# Minibinder design review: a bacterial YchF C-terminal domain

The target is a bacterial YchF C-terminal domain-containing protein, and the sequence may cover only one domain of it.

Target sequence: MKISDTALNQIIQTGYQLLGLKTFFTSGEKETRAWSAKKEFNAGQCSGIIHTDIERGFIRAETVSYNDYISHNGEQGSKDNGVWRQEGKDYIVNEGDVIYFRFNV

Starting minibinder, 87 residues: SITKQDIRLAVEFLAENVDKMPPVEIFIAAAGLAVFGAENPDLSKKEKRELARRLLKLLEKGKKKITSADEREVFFEFRKIVEEKLN

Modelled complex:
Amino acid sequence: MKISDTALNQIIQTGYQLLGLKTFFTSGEKETRAWSAKKEFNAGQCSGIIHTDIERGFIRAETVSYNDYISHNGEQGSKDNGVWRQEGKDYIVNEGDVIYFRFNV
Amino acid sequence: SITKQDIRLAVEFLAENVDKMPPVEIFIAAAGLAVFGAENPDLSKKEKRELARRLLKLLEKGKKKITSADEREVFFEFRKIVEEKLN
């Protein structure tokens, strides 16, 4: 017998709330992926969750809100409609933000 | 409501998948299980201690996969939470 999706989701959501976490997404050439971070994390810190090289070489976070991403049908639509933002290292990442990190190797 | 069986099945799910899971997902699930385990009226003190032991073992497996200092700090916060909730 396997755990139900409902029970598993409740357990995960409770842990998520207890730990004060938020979700952001990365947009890359290969795939879009979800990441969990502490709610106070800025873009620099979020980039370090992905890889320390991204944090070390951080240039900018190209960012769109979840609502804008959905409303404009993805990355290209968001750019075409002027809601694709350039954010610095100290930008506090919002719940659901879709981010493309630009960084030096 | 989360039953004693739900808790057992969730621990089994984590044990089966821990090698495929990012560390933070292991930590989130373990923290949630600690809360539900501590609050469950059907778990005895002995069963809560066994749950704590199993959760801490899973957290240590997640710790081995950590790649940054920030993840390491988060691991210790999660371990403290598991110990506090099931102590």

The site centers on a largely hydrophobic target helix, spanning roughly A7 to L19, with adjoining loops and strands. Binder helix 2 lies along it, flanked by helices 1 and 4. All structures and binding outcomes here are computed, not measured. Each round is compared with the reference, the best design so far, which is initially the starting sequence.

## The target helix and its flanks

Round 1 changes G to S at position 32 and I to L at position 81, and is computed to be strongly unfavorable. Binder G32 grazes target I11, T14 and G15, while binder I81 rests on target L18 and L19. The variant has no reliable pose, but even serine may crowd the close approach that glycine allows.

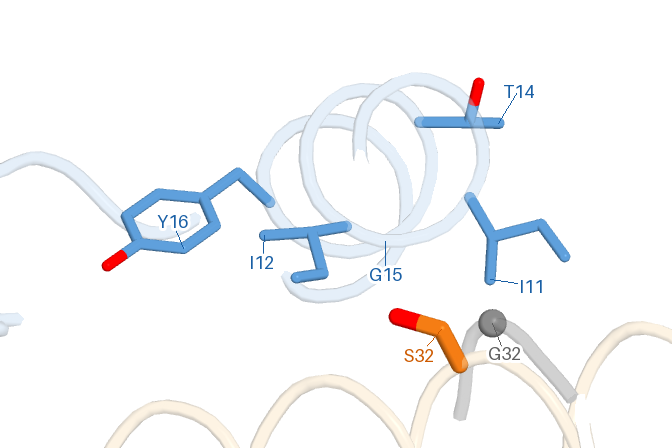
G to S at position 32 near target I11, T14 and G15, with the old side chain gray, the new one orange and target residues blue. Each close-up shows one of several predicted models, with close polar atoms joined by dashes; only those that persist from model to model count as bonds in the text.

In round 2, D to E at position 6 with L to P at position 9 is predicted to be highly deleterious. In helix 1, binder D6 meets target A7 and binder L9 covers target M1 and I3. The new contacts are uncertain; proline, lacking a backbone hydrogen-bond donor, probably disrupts the helix.

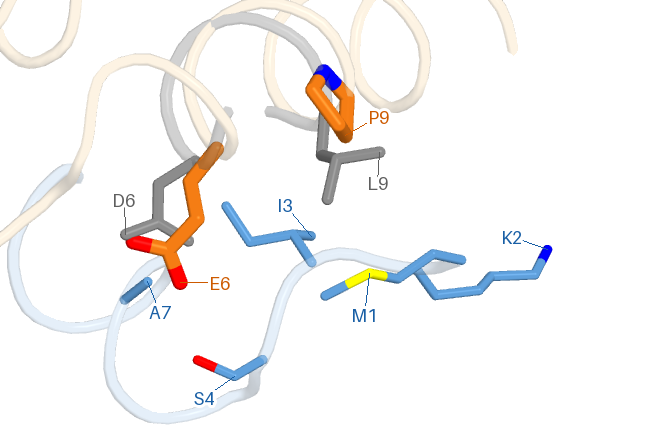
D to E at position 6 and L to P at position 9, overlaid on the reference pose near target M1, I3 and A7.

Round 3 pairs I to V at position 2 with F to I at position 36 and is computed to be unfavorable. Binder loop residue I2 contacts target A7 and Q10, and binder F36, in helix 2, covers target Q10, I11 and T14. Smaller side chains may leave this face underpacked, though no dependable pose confirms it.

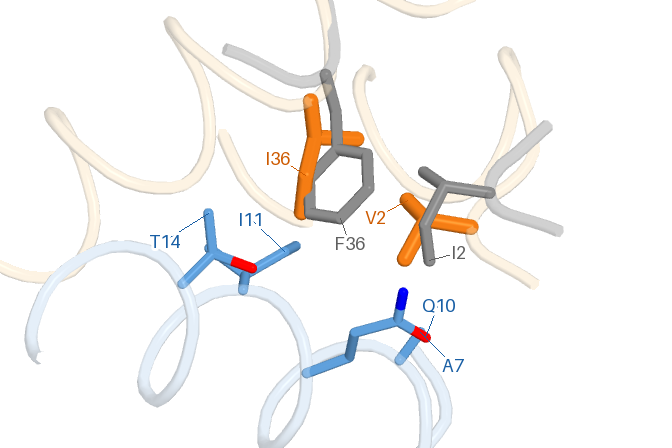
I to V at position 2 and F to I at position 36, with target A7, Q10, I11 and T14.

Round 4, L to P at position 33 plus S to D at position 68, is predicted to be strongly deleterious. Binder L33 lies against target I11, whereas binder S68 sits in a loop without lasting contact. The binder's placement becomes uncertain, plausibly because proline distorts helix 2.

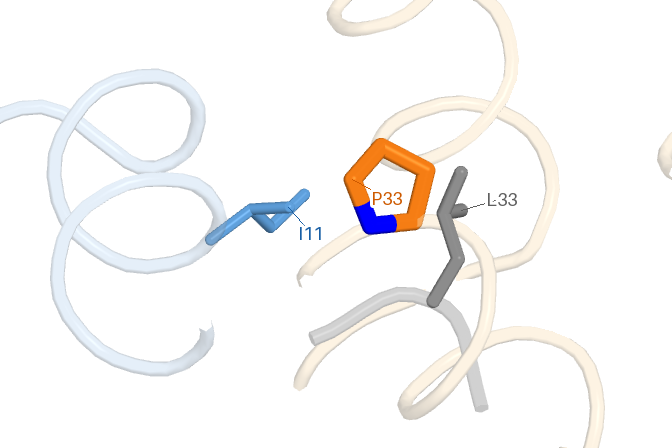
L to P at position 33 beside target I11.

For round 5, A to F at position 10 and F to Y at position 36 are together computed to be very unfavorable. Binder A10 only brushes target I3 and I11, and a ring may not fit there. Tyrosine also adds a hydroxyl to the ring covering target I11. Without a trustworthy pose, neither explanation can be checked.

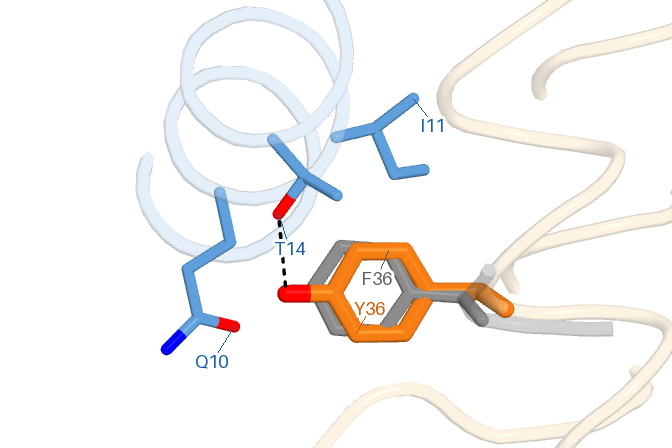
F to Y at position 36 with target Q10, I11 and T14.

Round 6 combines I to W at position 28 with L to I at position 33 and is predicted to be highly deleterious. Binder I28 nestles among target I12, G15, Y16 and L21. No clear pose emerges, but tryptophan may overfill that hollow, and beta-branched isoleucine may fit target I11 less well.

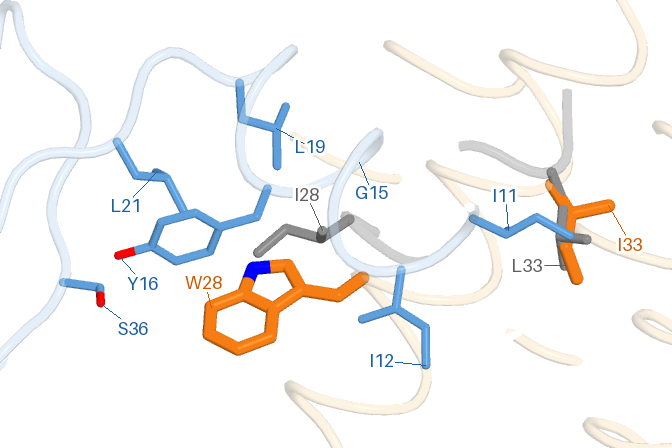
I to W at position 28 and L to I at position 33, with target I11, I12, G15, Y16 and L21.

In round 7, E to R at position 16 with A to Y at position 31 is computed to be strongly unfavorable. Binder E16 has no regular partner on the target, while binder A31 sits against target L19. The new arrangement is unresolved; tyrosine may be too bulky for this part of helix 2.

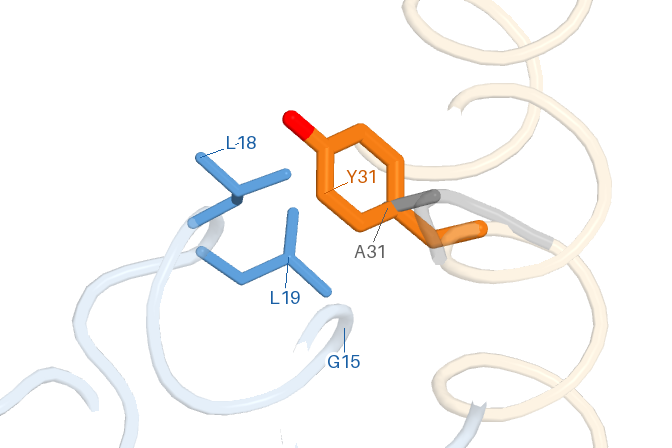
A to Y at position 31 near target G15, L18 and L19.

Round 8 changes D to F at position 6 and I to L at position 28, and is predicted to be severely deleterious. A ring could crowd target A7, or leucine's different branching could mismatch the hollow by target I12 and Y16. The model is too uncertain to say which.

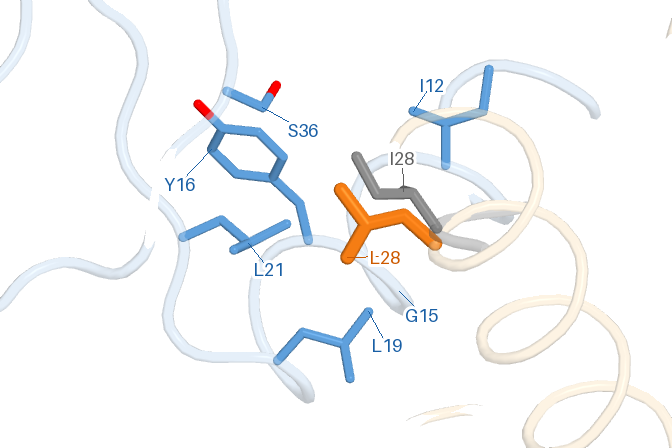
I to L at position 28, overlaid on the reference pose near target I12, G15, Y16 and L21.

Round 9, E to Q at position 77 with F to R at position 78, is computed to be very unfavorable. In helix 4, binder E77 forms a salt bridge with target K38 and binder F78 leans on target L19. No reliable pose remains, perhaps because the pair removes a complementary charge and puts a positive one beside leucine.

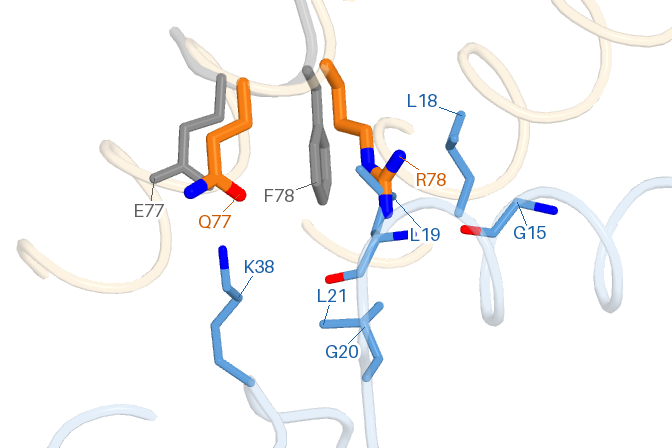
E to Q at position 77 and F to R at position 78, overlaid on the reference pose near target L19 and K38.

In round 10, I to Y at position 2 plus E to Y at position 16 is predicted to be strongly deleterious. Only the first position has steady contacts in the reference, with target A7 and Q10. A ring may fit poorly there, but the new contacts cannot be assigned.

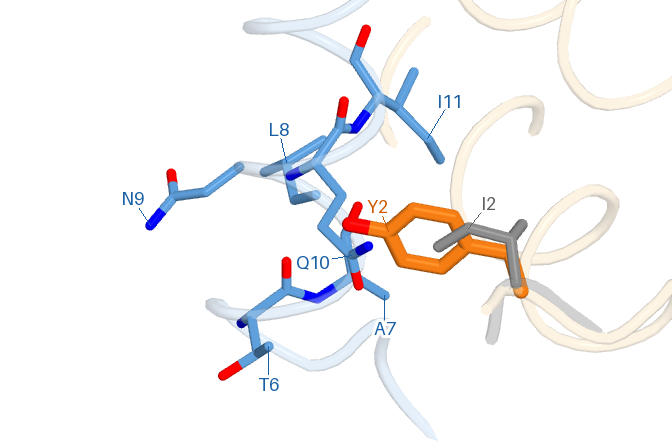
I to Y at position 2, overlaid on the reference pose near target A7 and Q10.

Round 11 joins L to A at position 9 with F to I at position 36 and is computed to be highly unfavorable. Although its pose is uncertain, it probably thins two hydrophobic patches at once, over target M1 and I3 and around target I11.

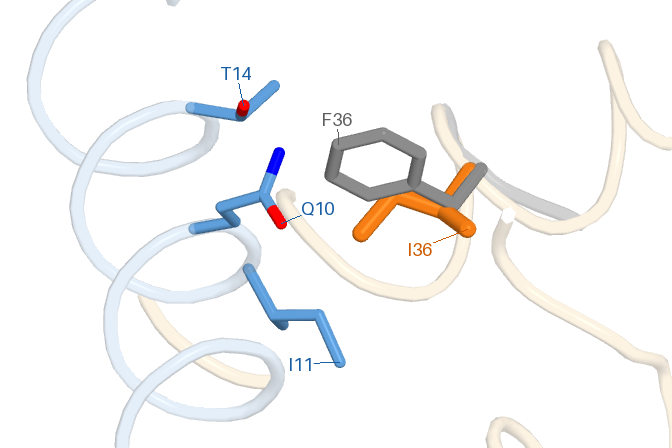
F to I at position 36, overlaid on the reference pose near target Q10, I11 and T14.

Round 12, A to Q at position 31 with I to L at position 81, is predicted to be severely deleterious. Both original residues touch target L19, where a long polar glutamine may be hard to bury. There is no credible pose, and the leucine, also present in round 1, may share responsibility.

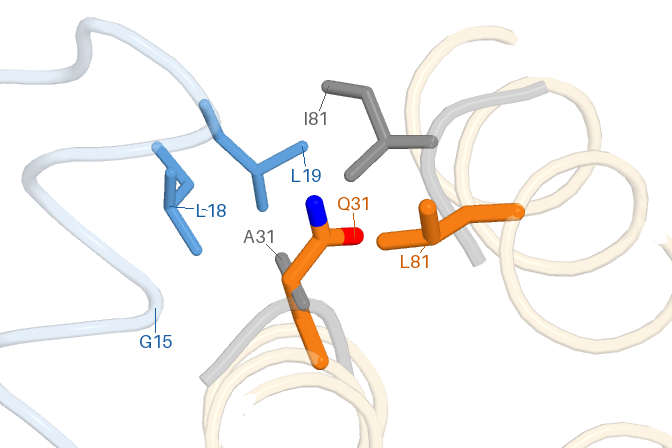
A to Q at position 31 and I to L at position 81, with target G15, L18 and L19.

For round 13, I to R at position 2 and F to R at position 36 are computed to be unfavorable as a pair. Their placement is unclear, but flexible, charged side chains are probably poor substitutes for hydrophobic ones over target A7 and I11.

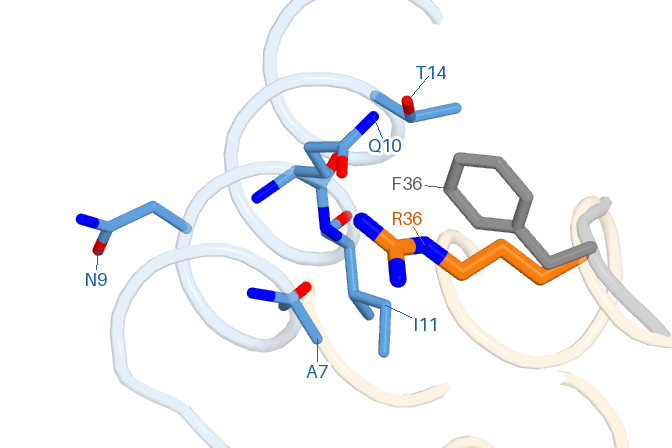
F to R at position 36, overlaid on the reference pose near target Q10, I11 and T14.

Round 14 changes I to W at position 28 and T to S at position 67, and is predicted to be deleterious. The pose is again unreliable. Binder T67 is a loop residue without steady target contact, so suspicion falls on tryptophan crowding the hollow at target G15.

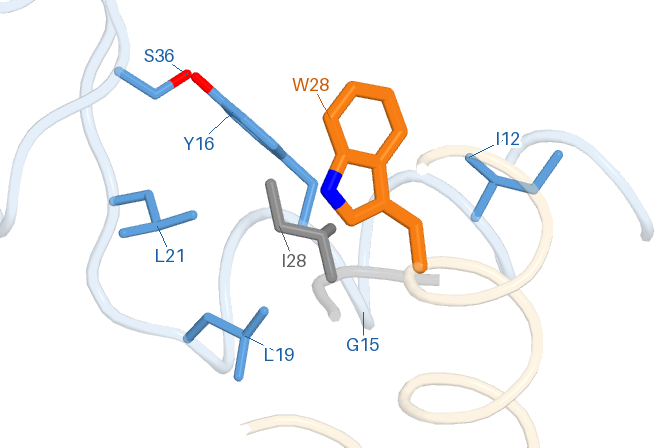
I to W at position 28 among target I12, G15, Y16 and L21.

## Helix 4 and the target strands

In round 15, D to F at position 70 with F to A at position 78 is computed to be strongly favorable. Binder D70 has no stable contact, whereas the phenylalanine reaches target L21, S36, A37 and I49. Binder A78 keeps only a glancing contact with target L19, which binder I28 now also engages. Burying a ring in the partly hydrophobic strand patch likely outweighs losing the other ring, though neither change is tested alone. Both enter the reference.

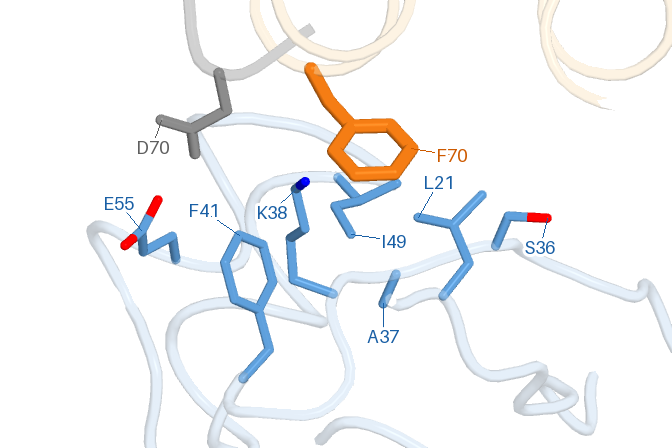
D to F at position 70 with target L21, S36, A37, F41 and I49.

Round 16, E to M at position 77 plus A to I at position 78, is predicted to be deleterious. Both new side chains reach target L19, but binder I28 and I81 lose it, and the salt bridge to target K38 passes from binder E77 to E73. The added bulk appears to displace existing packing, and the reference stands.

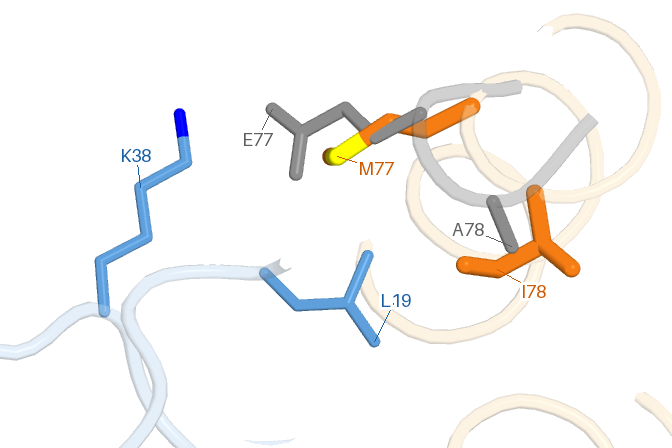
E to M at position 77 and A to I at position 78, with target L19 and K38.

Round 17 pairs E to D at position 73 with I to T at position 81 and is predicted to be neutral. The shorter aspartate loses a faint contact with target K38, and threonine keeps target L18 while releasing L19. The lost contacts seem dispensable here, but neither change is carried forward.

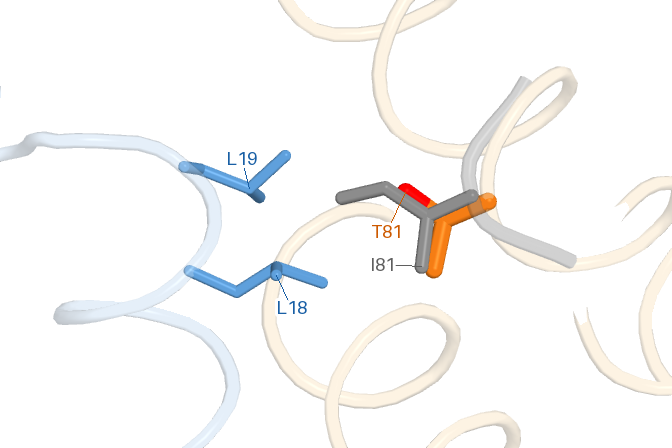
I to T at position 81 beside target L18 and L19.

## The two ends of the target helix

In round 18, A to T at position 31 with V to A at position 35 is predicted to be beneficial. Binder T31 contacts target G15 and L18 in addition to L19, while binder A35 largely withdraws from target T14 and L18. Binder V74 replaces I81 against target L19, and binder K85 gains target L18. Redistributing a little bulk may let the helices seat better. Both changes join the reference.

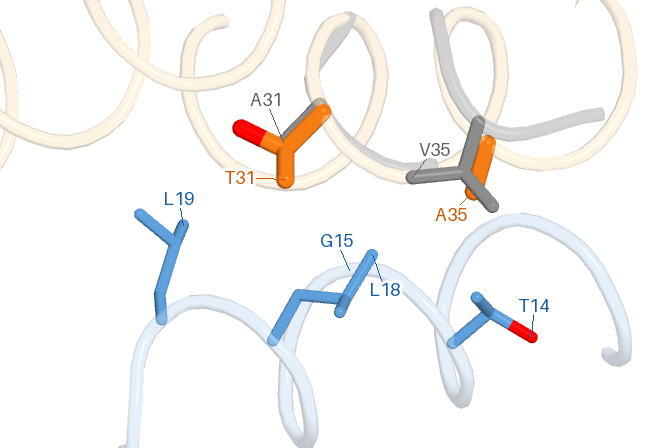
A to T at position 31 and V to A at position 35, with target T14, G15, L18 and L19.

Round 19 changes I to W at position 2 and L to Y at position 33, and is computed to be unfavorable. Tryptophan keeps target A7 and trades Q10 for I3 and I11, while tyrosine stays on target I11. However, binder D6, L9 and F13 lose target A7, I3 and L8, respectively, suggesting that the rings push helix 1 aside. Neither change is kept.

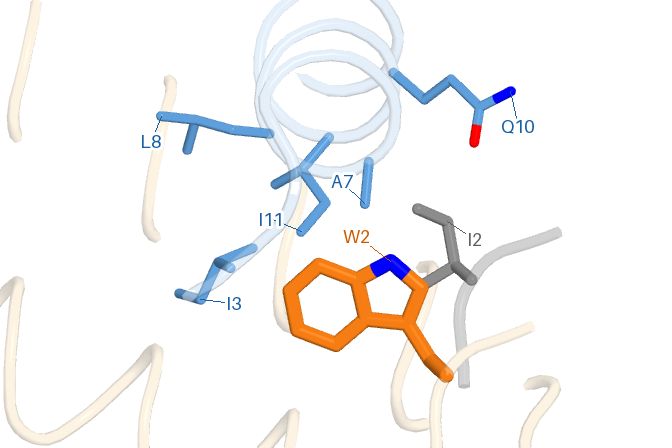
I to W at position 2 near target I3, A7, Q10 and I11.

## The whole interface

The best design is that of round 18, computed to be strongly favorable relative to the start. It carries T31, A35, F70 and A78.

Final sequence: SITKQDIRLAVEFLAENVDKMPPVEIFIAATGLAAFGAENPDLSKKEKRELARRLLKLLEKGKKKITSAFEREVFFEARKIVEEKLN

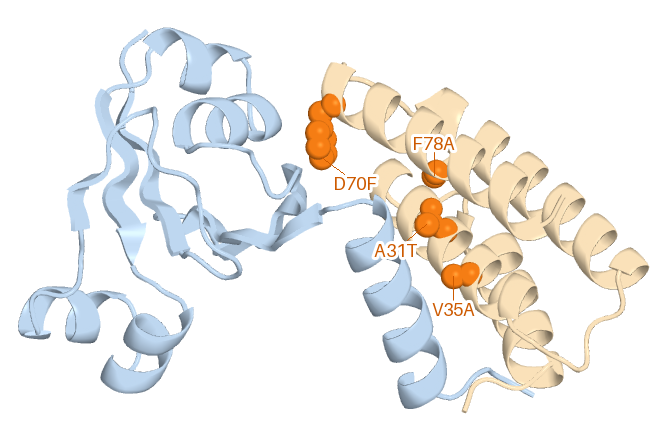
The final complex, with the target pale blue, the binder pale orange and side chains that differ from the start as orange spheres.

The predictions favor close hydrophobic coverage of the target helix, extended onto the strands. Because changes come in pairs, each preference is an inference. Along the helix, the models favor binder I28 in the hollow at target G15, L33 and F36 over target I11, and a compact residue such as threonine at binder position 31, paired with alanine at 35. Binder I2, L9 and F13 cover the target's N-terminal end. On the strand side, they favor phenylalanine at binder position 70, which in the final model also reaches target K38 and F41.

Binder position 81 tolerates threonine, and position 78 can be small when F70 is present. Glycine at binder position 32 and glutamate at 77 are prudent to keep, although the final model shows that glutamate against target L19, without its salt bridge. The predictions argue against proline in the contacting helices, large rings at binder positions 2, 28 and 31, and arginine in place of hydrophobic contacts.